# A small binder for the ribonuclease P protein component

An arginine sits on a loop of the ribonuclease P protein component from a Bdellovibrionales bacterium, with a second arginine directly after it. Its side chain offers a binder both a positive charge and a long stem to lie against. The partner considered here is an 82-residue minibinder. All structures and effects on binding described below come from computation, and none has been measured.

Target sequence: MVSDSQKRLKSLRSRSDFLEISRTGSQIKPCGWLILAHRQNTLREIRCGWTIPRYVGGAVVRNRLRRWCREYFRTHSSLRRKSLDINIIFRRREKGFYKNVEREELYSCLDRAVGKLARKTK

Starting binder sequence: ETIEIFLLNVGMADDDIDIRVVEVDKNGNERVLKKATIPKEDMVDIEIDKSLLSSNIFHAKGIYTRKGEKEILDKVYDAEDQ

Co-folded model of the target and the binder:
Amino acid sequence: MVSDSQKRLKSLRSRSDFLEISRTGSQIKPCGWLILAHRQNTLREIRCGWTIPRYVGGAVVRNRLRRWCREYFRTHSSLRRKSLDINIIFRRREKGFYKNVEREELYSCLDRAVGKLARKTK
Amino acid sequence: ETIEIFLLNVGMADDDIDIRVVEVDKNGNERVLKKATIPKEDMVDIEIDKSLLSSNIFHAKGIYTRKGEKEILDKVYDAEDQ
Repeated sequence: MVSDSQKRLKSLRSRSDFLEISRTGSQIKPCGWLILAHRQNTLREIRCGWTIPRYVGGAVVRNRLRRWCREYFRTHSSLRRKSLDINIIFRRREKGFYKNVEREELYSCLDRAVGKLARKTK
Repeated sequence: ETIEIFLLNVGMADDDIDIRVVEVDKNGNERVLKKATIPKEDMVDIEIDKSLLSSNIFHAKGIYTRKGEKEILDKVYDAEDQ
């Protein structure tokens, strides 16, 4: 059991935080179905949010994707000390697309986004 | 060469948002680069021809209603960050 690797990932707290990233943030498009929106914060910690609209699928699909995103960023230690707010945004695709997305496909896309982000913020 | 910007309208406006992408000079005058509509509960990709920009800073501006109240959209972009 990995106790300390389970520490809580900070979340974006409010609607105004999400809107402010939309207002002032930058965007990375690592694949055809995800956007990573980001901005610098003053907290010396990463805060994460997910925009998983109803067009992505039903509650089971959306909750699964939310869970995978949370786990990815919880365990990605290189970003945990950055002063960053991020929002992972799922784009509209054809019906059934997200039902068939595998965790590894999502994580590959997130790796590309995080890699680009790390180059921009170093 | 183009840059892409993304504008989100999920859990935000009561309806579609009409926006304009503009540059603003030092006197506050706007030059419209593009117009678009952000569909309700969706997003839009907007491509801007980099050759049309006279500086690195541009805006996406619009007015929308959220829960019956008027809100202002004014997202600022730096072309170098895109």

The paired arginines are the target's R91 and R92. Its strands contribute Q27, I35, T51 and I89 to the site, its helices R15, L19, S22, R23 and Y55, and other loops G25, K29 and P53.

In the starting binder, F6 on the first strand rests against the target's K29 and I35, and its backbone hydrogen bonds to Q27. Binder L8 lies on target T51 and I89, and the loop that follows reaches R15 and L19. On the binder's fourth strand, D42 and D45 form salt bridges with target R92 and R91, respectively. Each step makes one or more substitutions in the running best and is compared with it.

## Strand contacts across the site

Step 1 makes I72T on the binder's sixth strand, and predicted affinity is essentially unchanged. The isoleucine has no lasting contact with the target, while the threonine variant forms a backbone hydrogen bond to target R23. Such a bond needs no particular side chain, and it brings no evident benefit here. The starting design remains the running best.

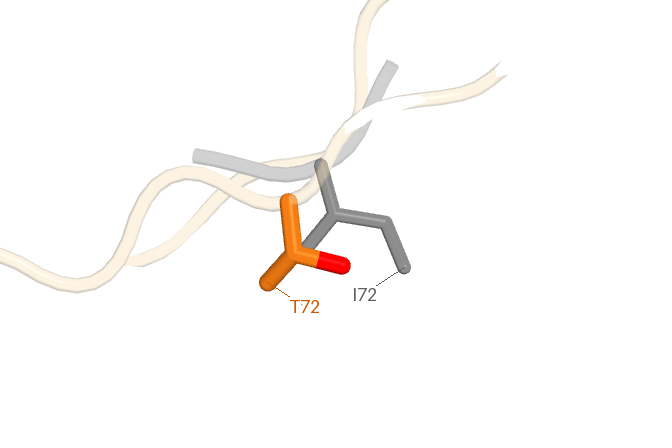
Binder substitution I72T, with no target residue near enough to draw; close-ups show the old side chain in gray, the new one in orange and target residues in blue. The close-ups each come from a single predicted structure, whose polar contacts are dashed; the text counts only contacts that most of the models share.

In step 2, L8I on the first strand leaves predicted affinity about the same. Leucine touches both T51 and I89 of the target, whereas isoleucine, which branches closer to the backbone, keeps only I89. Elsewhere, binder M43 meets target I89, D45 forms a salt bridge with K29, and R66 settles against R15. These changes may offset one another, or may simply matter little. L8 is retained.

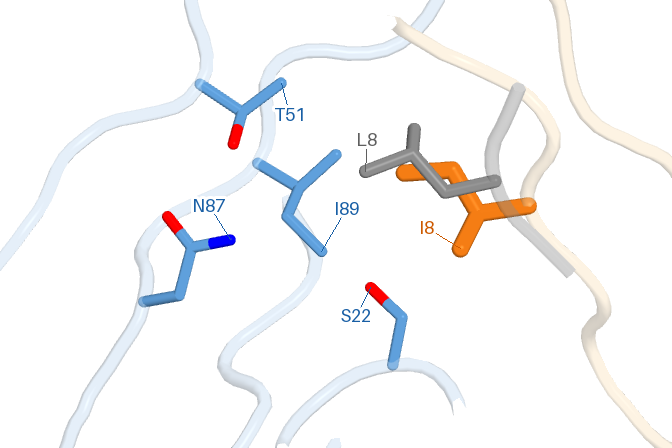
L8I beside target S22, T51, N87 and I89.

Step 3 introduces M43W on the fourth strand, which is expected to reduce affinity. Methionine lies along target R91, and tryptophan extends this contact to Y55 and R92. Aromatic rings often stack well on arginine, so the contacts alone do not explain the loss. The rigid indole may fit awkwardly among these polar groups, and it is not kept.

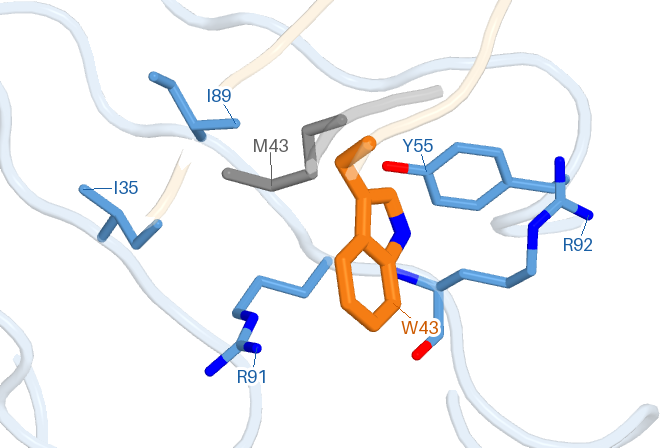
M43W among target I35, Y55, I89, R91 and R92.

With K75E on the sixth strand in step 4, predicted affinity is lower. The lysine rests against target S22 and R23 and hydrogen bonds to the backbone of S22 and G25. The glutamate variant cannot be placed reliably on the target, so its contacts are unknown. A reasonable inference is that lysine donates its hydrogen bonds to backbone carbonyl oxygens, which a carboxylate would repel. Even on a positively charged target, the nearest atoms can call for a positive group. K75 stays.

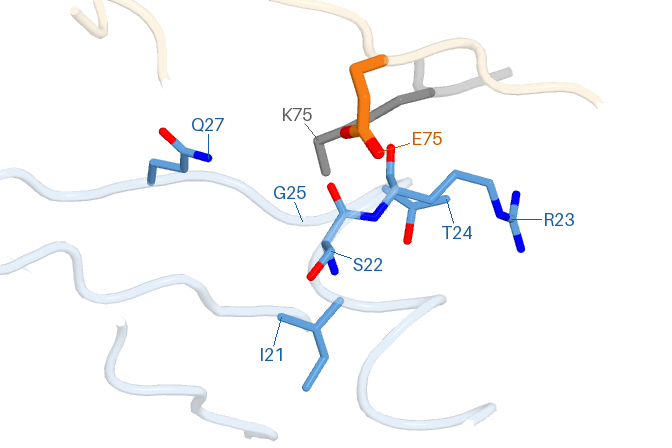
K75E next to target I21, S22, R23, T24, G25 and Q27.

## The loop by R15 and the flanking strands

Step 5 places G11Q in the loop after the binder's first strand, with no appreciable effect on predicted affinity. Glycine hydrogen bonds to target R15 through its backbone. Glutamine preserves this bond, adds a side-chain hydrogen bond and leans against the same arginine. Ordering a flexible, solvated side chain may cost about as much as these contacts return. The running best keeps its glycine.

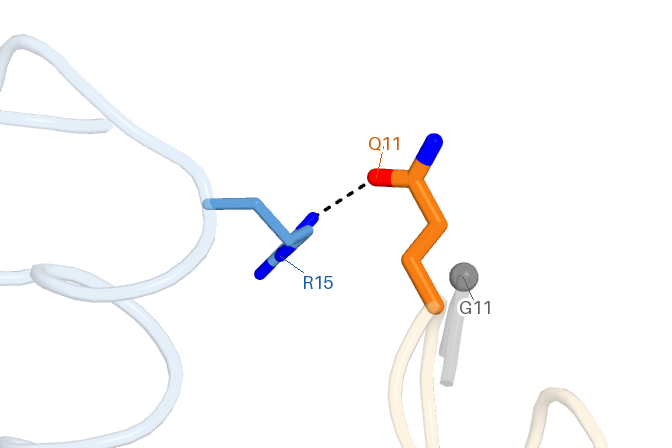
G11Q alongside target R15.

Step 6 combines L8T/G11W/K75D, and predicted affinity is much lower. No dependable binding arrangement emerges. The substitutions remove the leucine that covers target T51 and I89, add bulk at the loop position facing R15, and replace the lysine that binds the backbone of S22 and G25. An acid at binder position 75 is already unfavorable in step 4, which makes K75D a likely contributor, but the three effects cannot be separated. All are discarded.

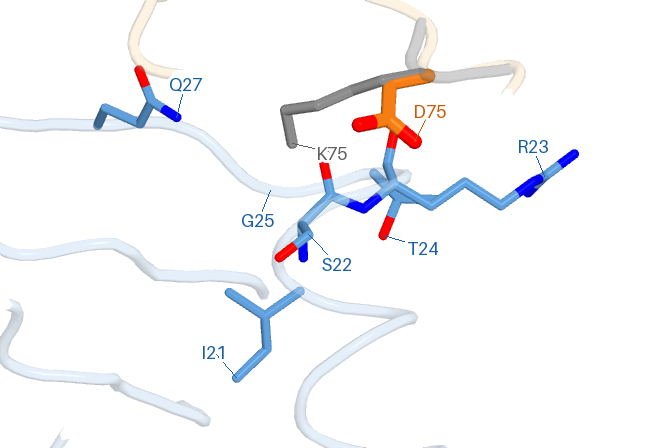
K75D near target I21, S22, R23, T24, G25 and Q27, with the variant superimposed on the earlier design's pose.

The E4Q/M43N/D45N combination of step 7 is expected to reduce affinity. Binder position 4 goes from grazing target K29 to making a backbone hydrogen bond with it. N43 gives up the methionine's contact with R91 and only brushes Y55 and R92, while N45 holds R91 by a hydrogen bond in place of a salt bridge. Binder L8 also loses target I89.

There are gains too: binder I72 and L73 engage target R23, and D81 pairs with K120. They do not make up the difference. Removing acids beside a basic surface is a plausible cause, though no single substitution is isolated, and the set is dropped.

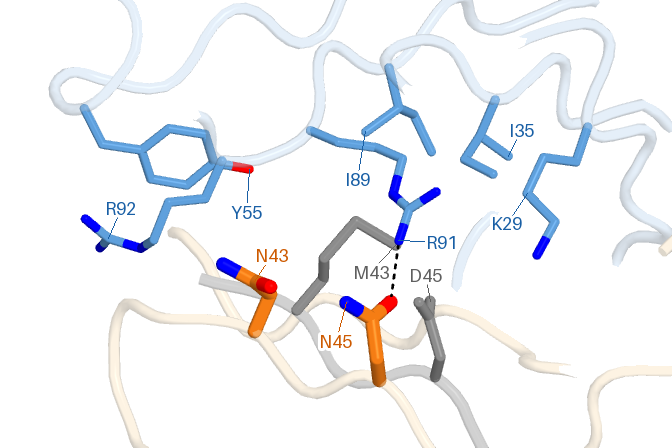
M43N and D45N with target K29, I35, Y55, I89, R91 and R92.

In step 8, L8A leaves predicted affinity roughly level. Alanine is too short to maintain the leucine's contact with target T51 and I89. Together with L8I, this suggests that position 8 contributes less than its hydrophobic contacts imply. With nothing gained, the leucine remains.

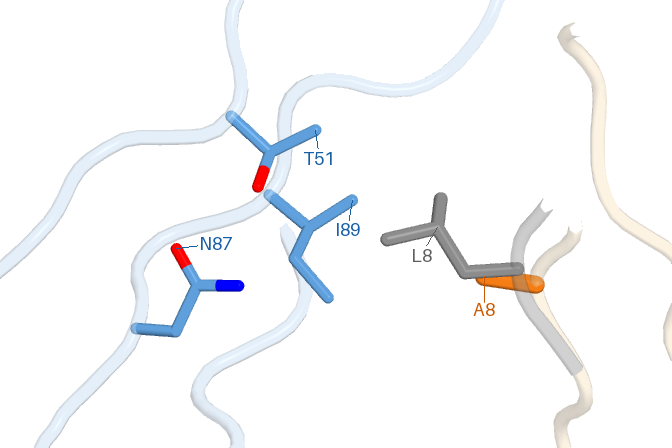
L8A opposite target T51, N87 and I89.

For E4H/L8Q/K75H in step 9, predicted affinity is far lower. The modelled complex is too uncertain to assign contacts. In the running best, E4 only skims target K29, and L8 can be shortened without penalty, although a polar glutamine against I89 could be another matter. Histidine at position 75 is shorter than lysine and usually neutral, so it may fail to bind the backbone of target S22 and G25. Every replacement of K75 accompanies a predicted loss, but only K75E tests that position alone. The starting design is still the running best.

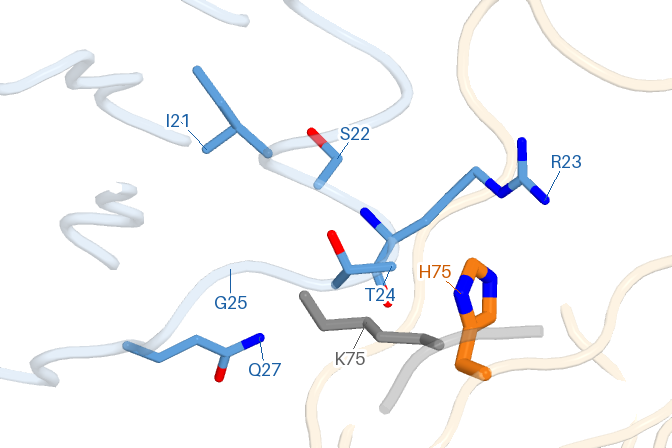
K75H facing target I21, S22, R23, T24, G25 and Q27.

## Around the target's arginines

Step 10 makes M43E, and predicted affinity is higher. Like methionine, glutamate lies along target R91, but it also forms a salt bridge with that residue, touches R92, and hydrogen bonds to Y55 and the backbone of R92. Farther away, binder R66 comes to rest on target R15.

Glutamate appears to combine sufficient reach with a charged tip that accepts hydrogen bonds. This reading fits the earlier variants, since tryptophan offers bulk without charge and asparagine is short and neutral. M43E is carried forward in the new running best.

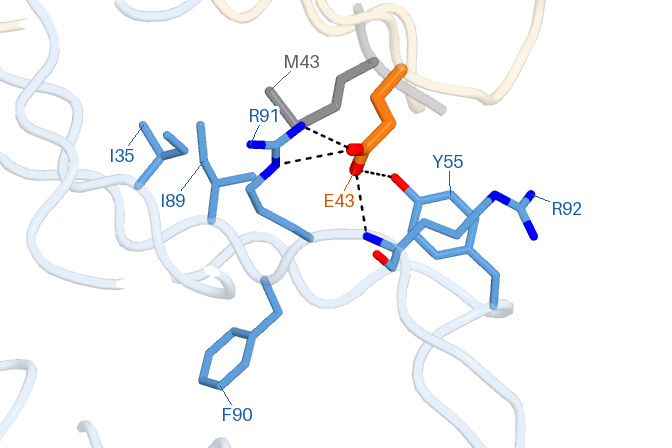
M43E amid target I35, Y55, I89, F90, R91 and R92.

R66Y, made on the fifth strand in step 11, is expected to enhance affinity greatly. The binder's arginine touches target R15 and L19, bringing two positive charges close together. Tyrosine keeps the contact with R15 and carries no charge. Binder M12 now makes a backbone hydrogen bond to R15, and binder E71 forms a salt bridge with it, although K75 no longer lies against target R23.

Relief of repulsion probably accounts for much of the gain, with the ring providing a surface for R15 and neighboring groups free to engage it. The running best now carries M43E/R66Y.

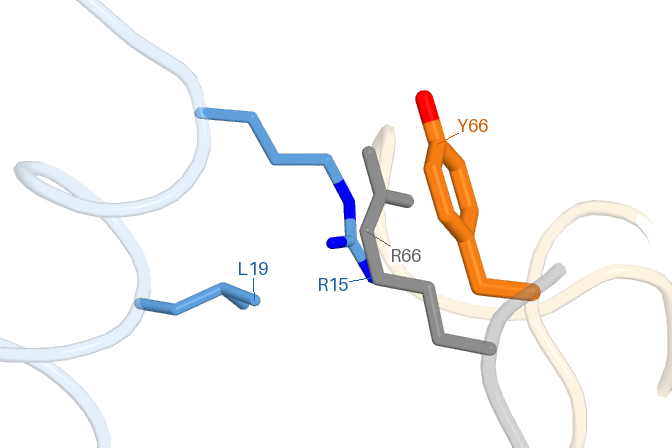
R66Y with target R15 and L19.

## The first strand and the margins of the interface

Step 12 introduces F6Y, and predicted affinity is lower. In the running best, F6 nestles among target Q27, I35, I89 and R91, and tyrosine touches the same residues. The one recognizable loss is the hydrogen bond from binder K75 to the backbone of target G25. The added hydroxyl may be poorly accommodated in this partly hydrophobic patch and nudge the binder, though the local contacts do not show this. F6 is kept.

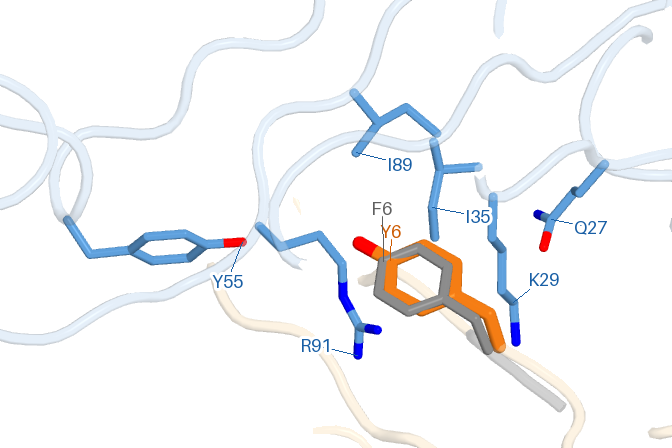
F6Y surrounded by target Q27, K29, I35, Y55, I89 and R91.

Step 13 repeats I72T in the current running best, and predicted affinity again holds steady. Isoleucine has only a glancing contact with target R23, and threonine has no persistent contact at all. The two tests suggest that this side chain matters little, and it remains isoleucine.

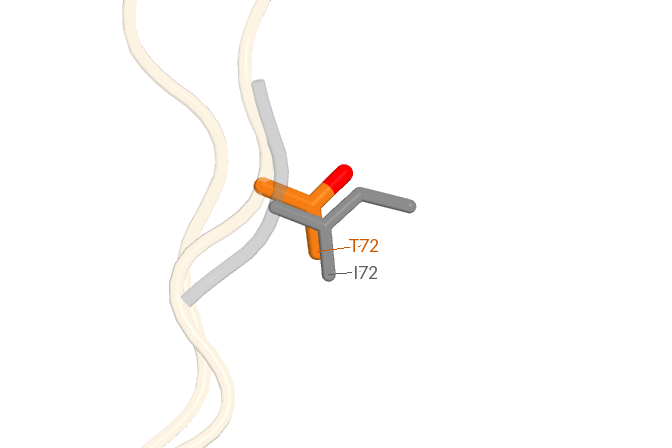
I72T, with no target residue close enough to appear.

In step 14, I5L/E41S/E43K is expected to reduce affinity. Binder position 5 gains a faint contact with target Q27, and position 41 loses one with Y55. K43 maintains none of the glutamate's interactions with Y55, R91 and R92. The binder shifts, so that its L8 leaves target I89 and its V10 leaves T51 and P53, while its E4 pairs with K29 and R91 and its Y64 meets R23.

A positive charge facing the arginine pair is the likeliest cause and agrees with step 10, but the other substitutions may contribute. None is retained.

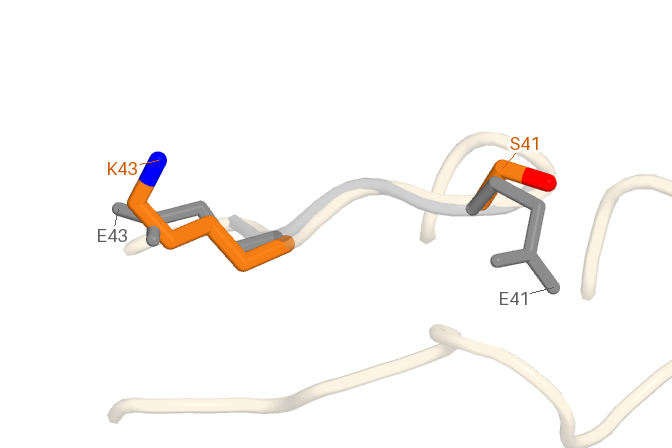
E43K and E41S, with the old binder superimposed on the new pose and no target residue near enough to draw.

With F6N in step 15, predicted affinity is much lower. Asparagine still touches target I35 and R91 but loses Q27 and I89, and the binder moves on the target. Binder V10 parts from target T51, and the hydrogen bonds from M12 to R15 and from E43 to Y55 disappear. New contacts from binder E4 to K29, D74 to the R23 backbone and K75 to Q27 do not compensate.

Taken with F6Y, this suggests that a large, wholly nonpolar ring at position 6 seats the binder so that distant interactions can form. The phenylalanine stays.

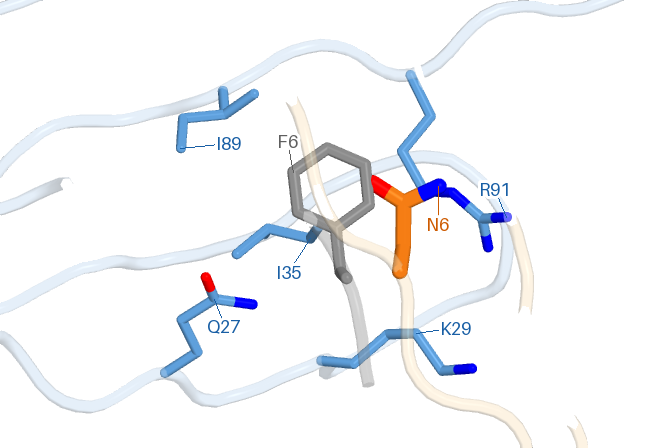
F6N against target Q27, K29, I35, I89 and R91.

Step 16 makes L52E in a binder loop, and predicted affinity is effectively the same. Neither side chain has a sustained contact with the target. Added negative charge seems to offer little when it has no partner, and the running best is unchanged.

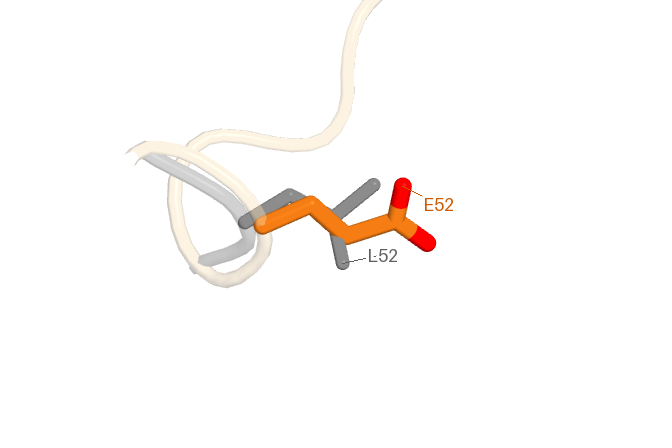
L52E, with no target residue within drawing range.

Step 17 combines E1D/L52E/Y64W, and predicted affinity is higher. Binder positions 1 and 52 stay clear of the target before and after. On the fifth strand, Y64 only grazes target R15 and L19, whereas the larger tryptophan sits against L19. Binder M12 loses its contact with that leucine, and L73 gains one with target R23.

Better coverage of L19 is the most plausible explanation, especially as L52E alone is neutral. Y64W is never tested by itself, however, so the gain belongs to the combination. All three substitutions are carried forward.

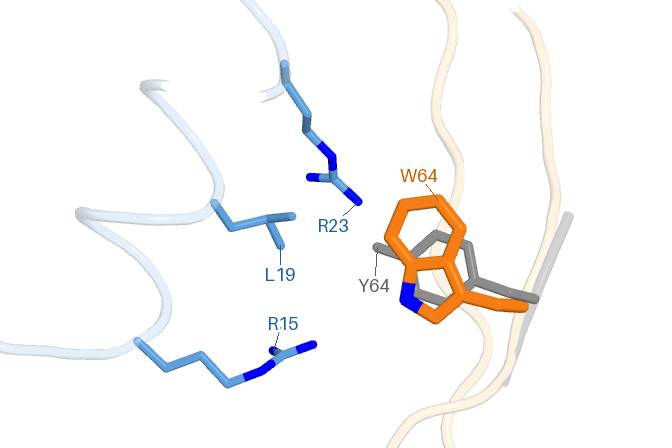
Y64W near target R15, L19 and R23.

## The assembled interface

The best design overall carries E1D/M43E/L52E/Y64W/R66Y. Its predicted affinity is much higher than that of the starting binder, and its interface is modelled with confidence.

Final binder sequence: DTIEIFLLNVGMADDDIDIRVVEVDKNGNERVLKKATIPKEDEVDIEIDKSELSSNIFHAKGIWTYKGEKEILDKVYDAEDQ

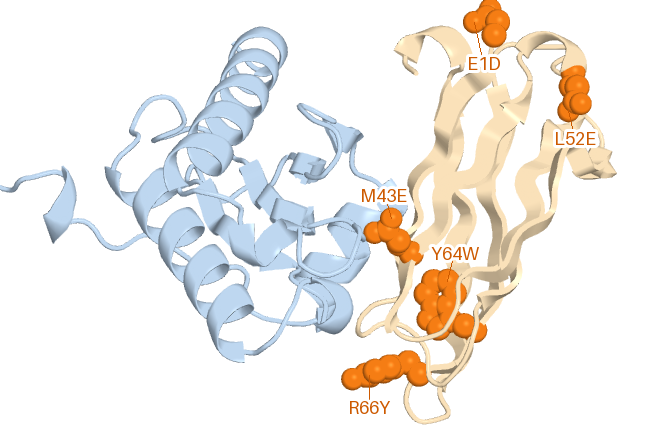
The whole final complex, with the target in pale blue, the binder in pale orange and the side chains that differ from the start as orange spheres.

The predictions favor a binder that matches each patch of this target separately. At target Y55, R91 and R92, they favor glutamate at binder position 43, flanked by the aspartates at 42 and 45. Beside target R15, they favor an uncharged aromatic residue at 66, with E71 and the loop backbone also engaging the arginine. Tryptophan at 64 appears to suit target L19, on less direct evidence.

Phenylalanine at binder position 6 is preferred over target Q27, I35 and I89, and lysine at 75 is preferred against the backbone of S22 and G25. Binder positions 8, 11, 52 and 72 tolerate the single substitutions tried. The features to avoid, by these predictions, are a polar group at 6, an acid at 75, a positive charge at 66, and a bulky ring or probably a positive charge at 43.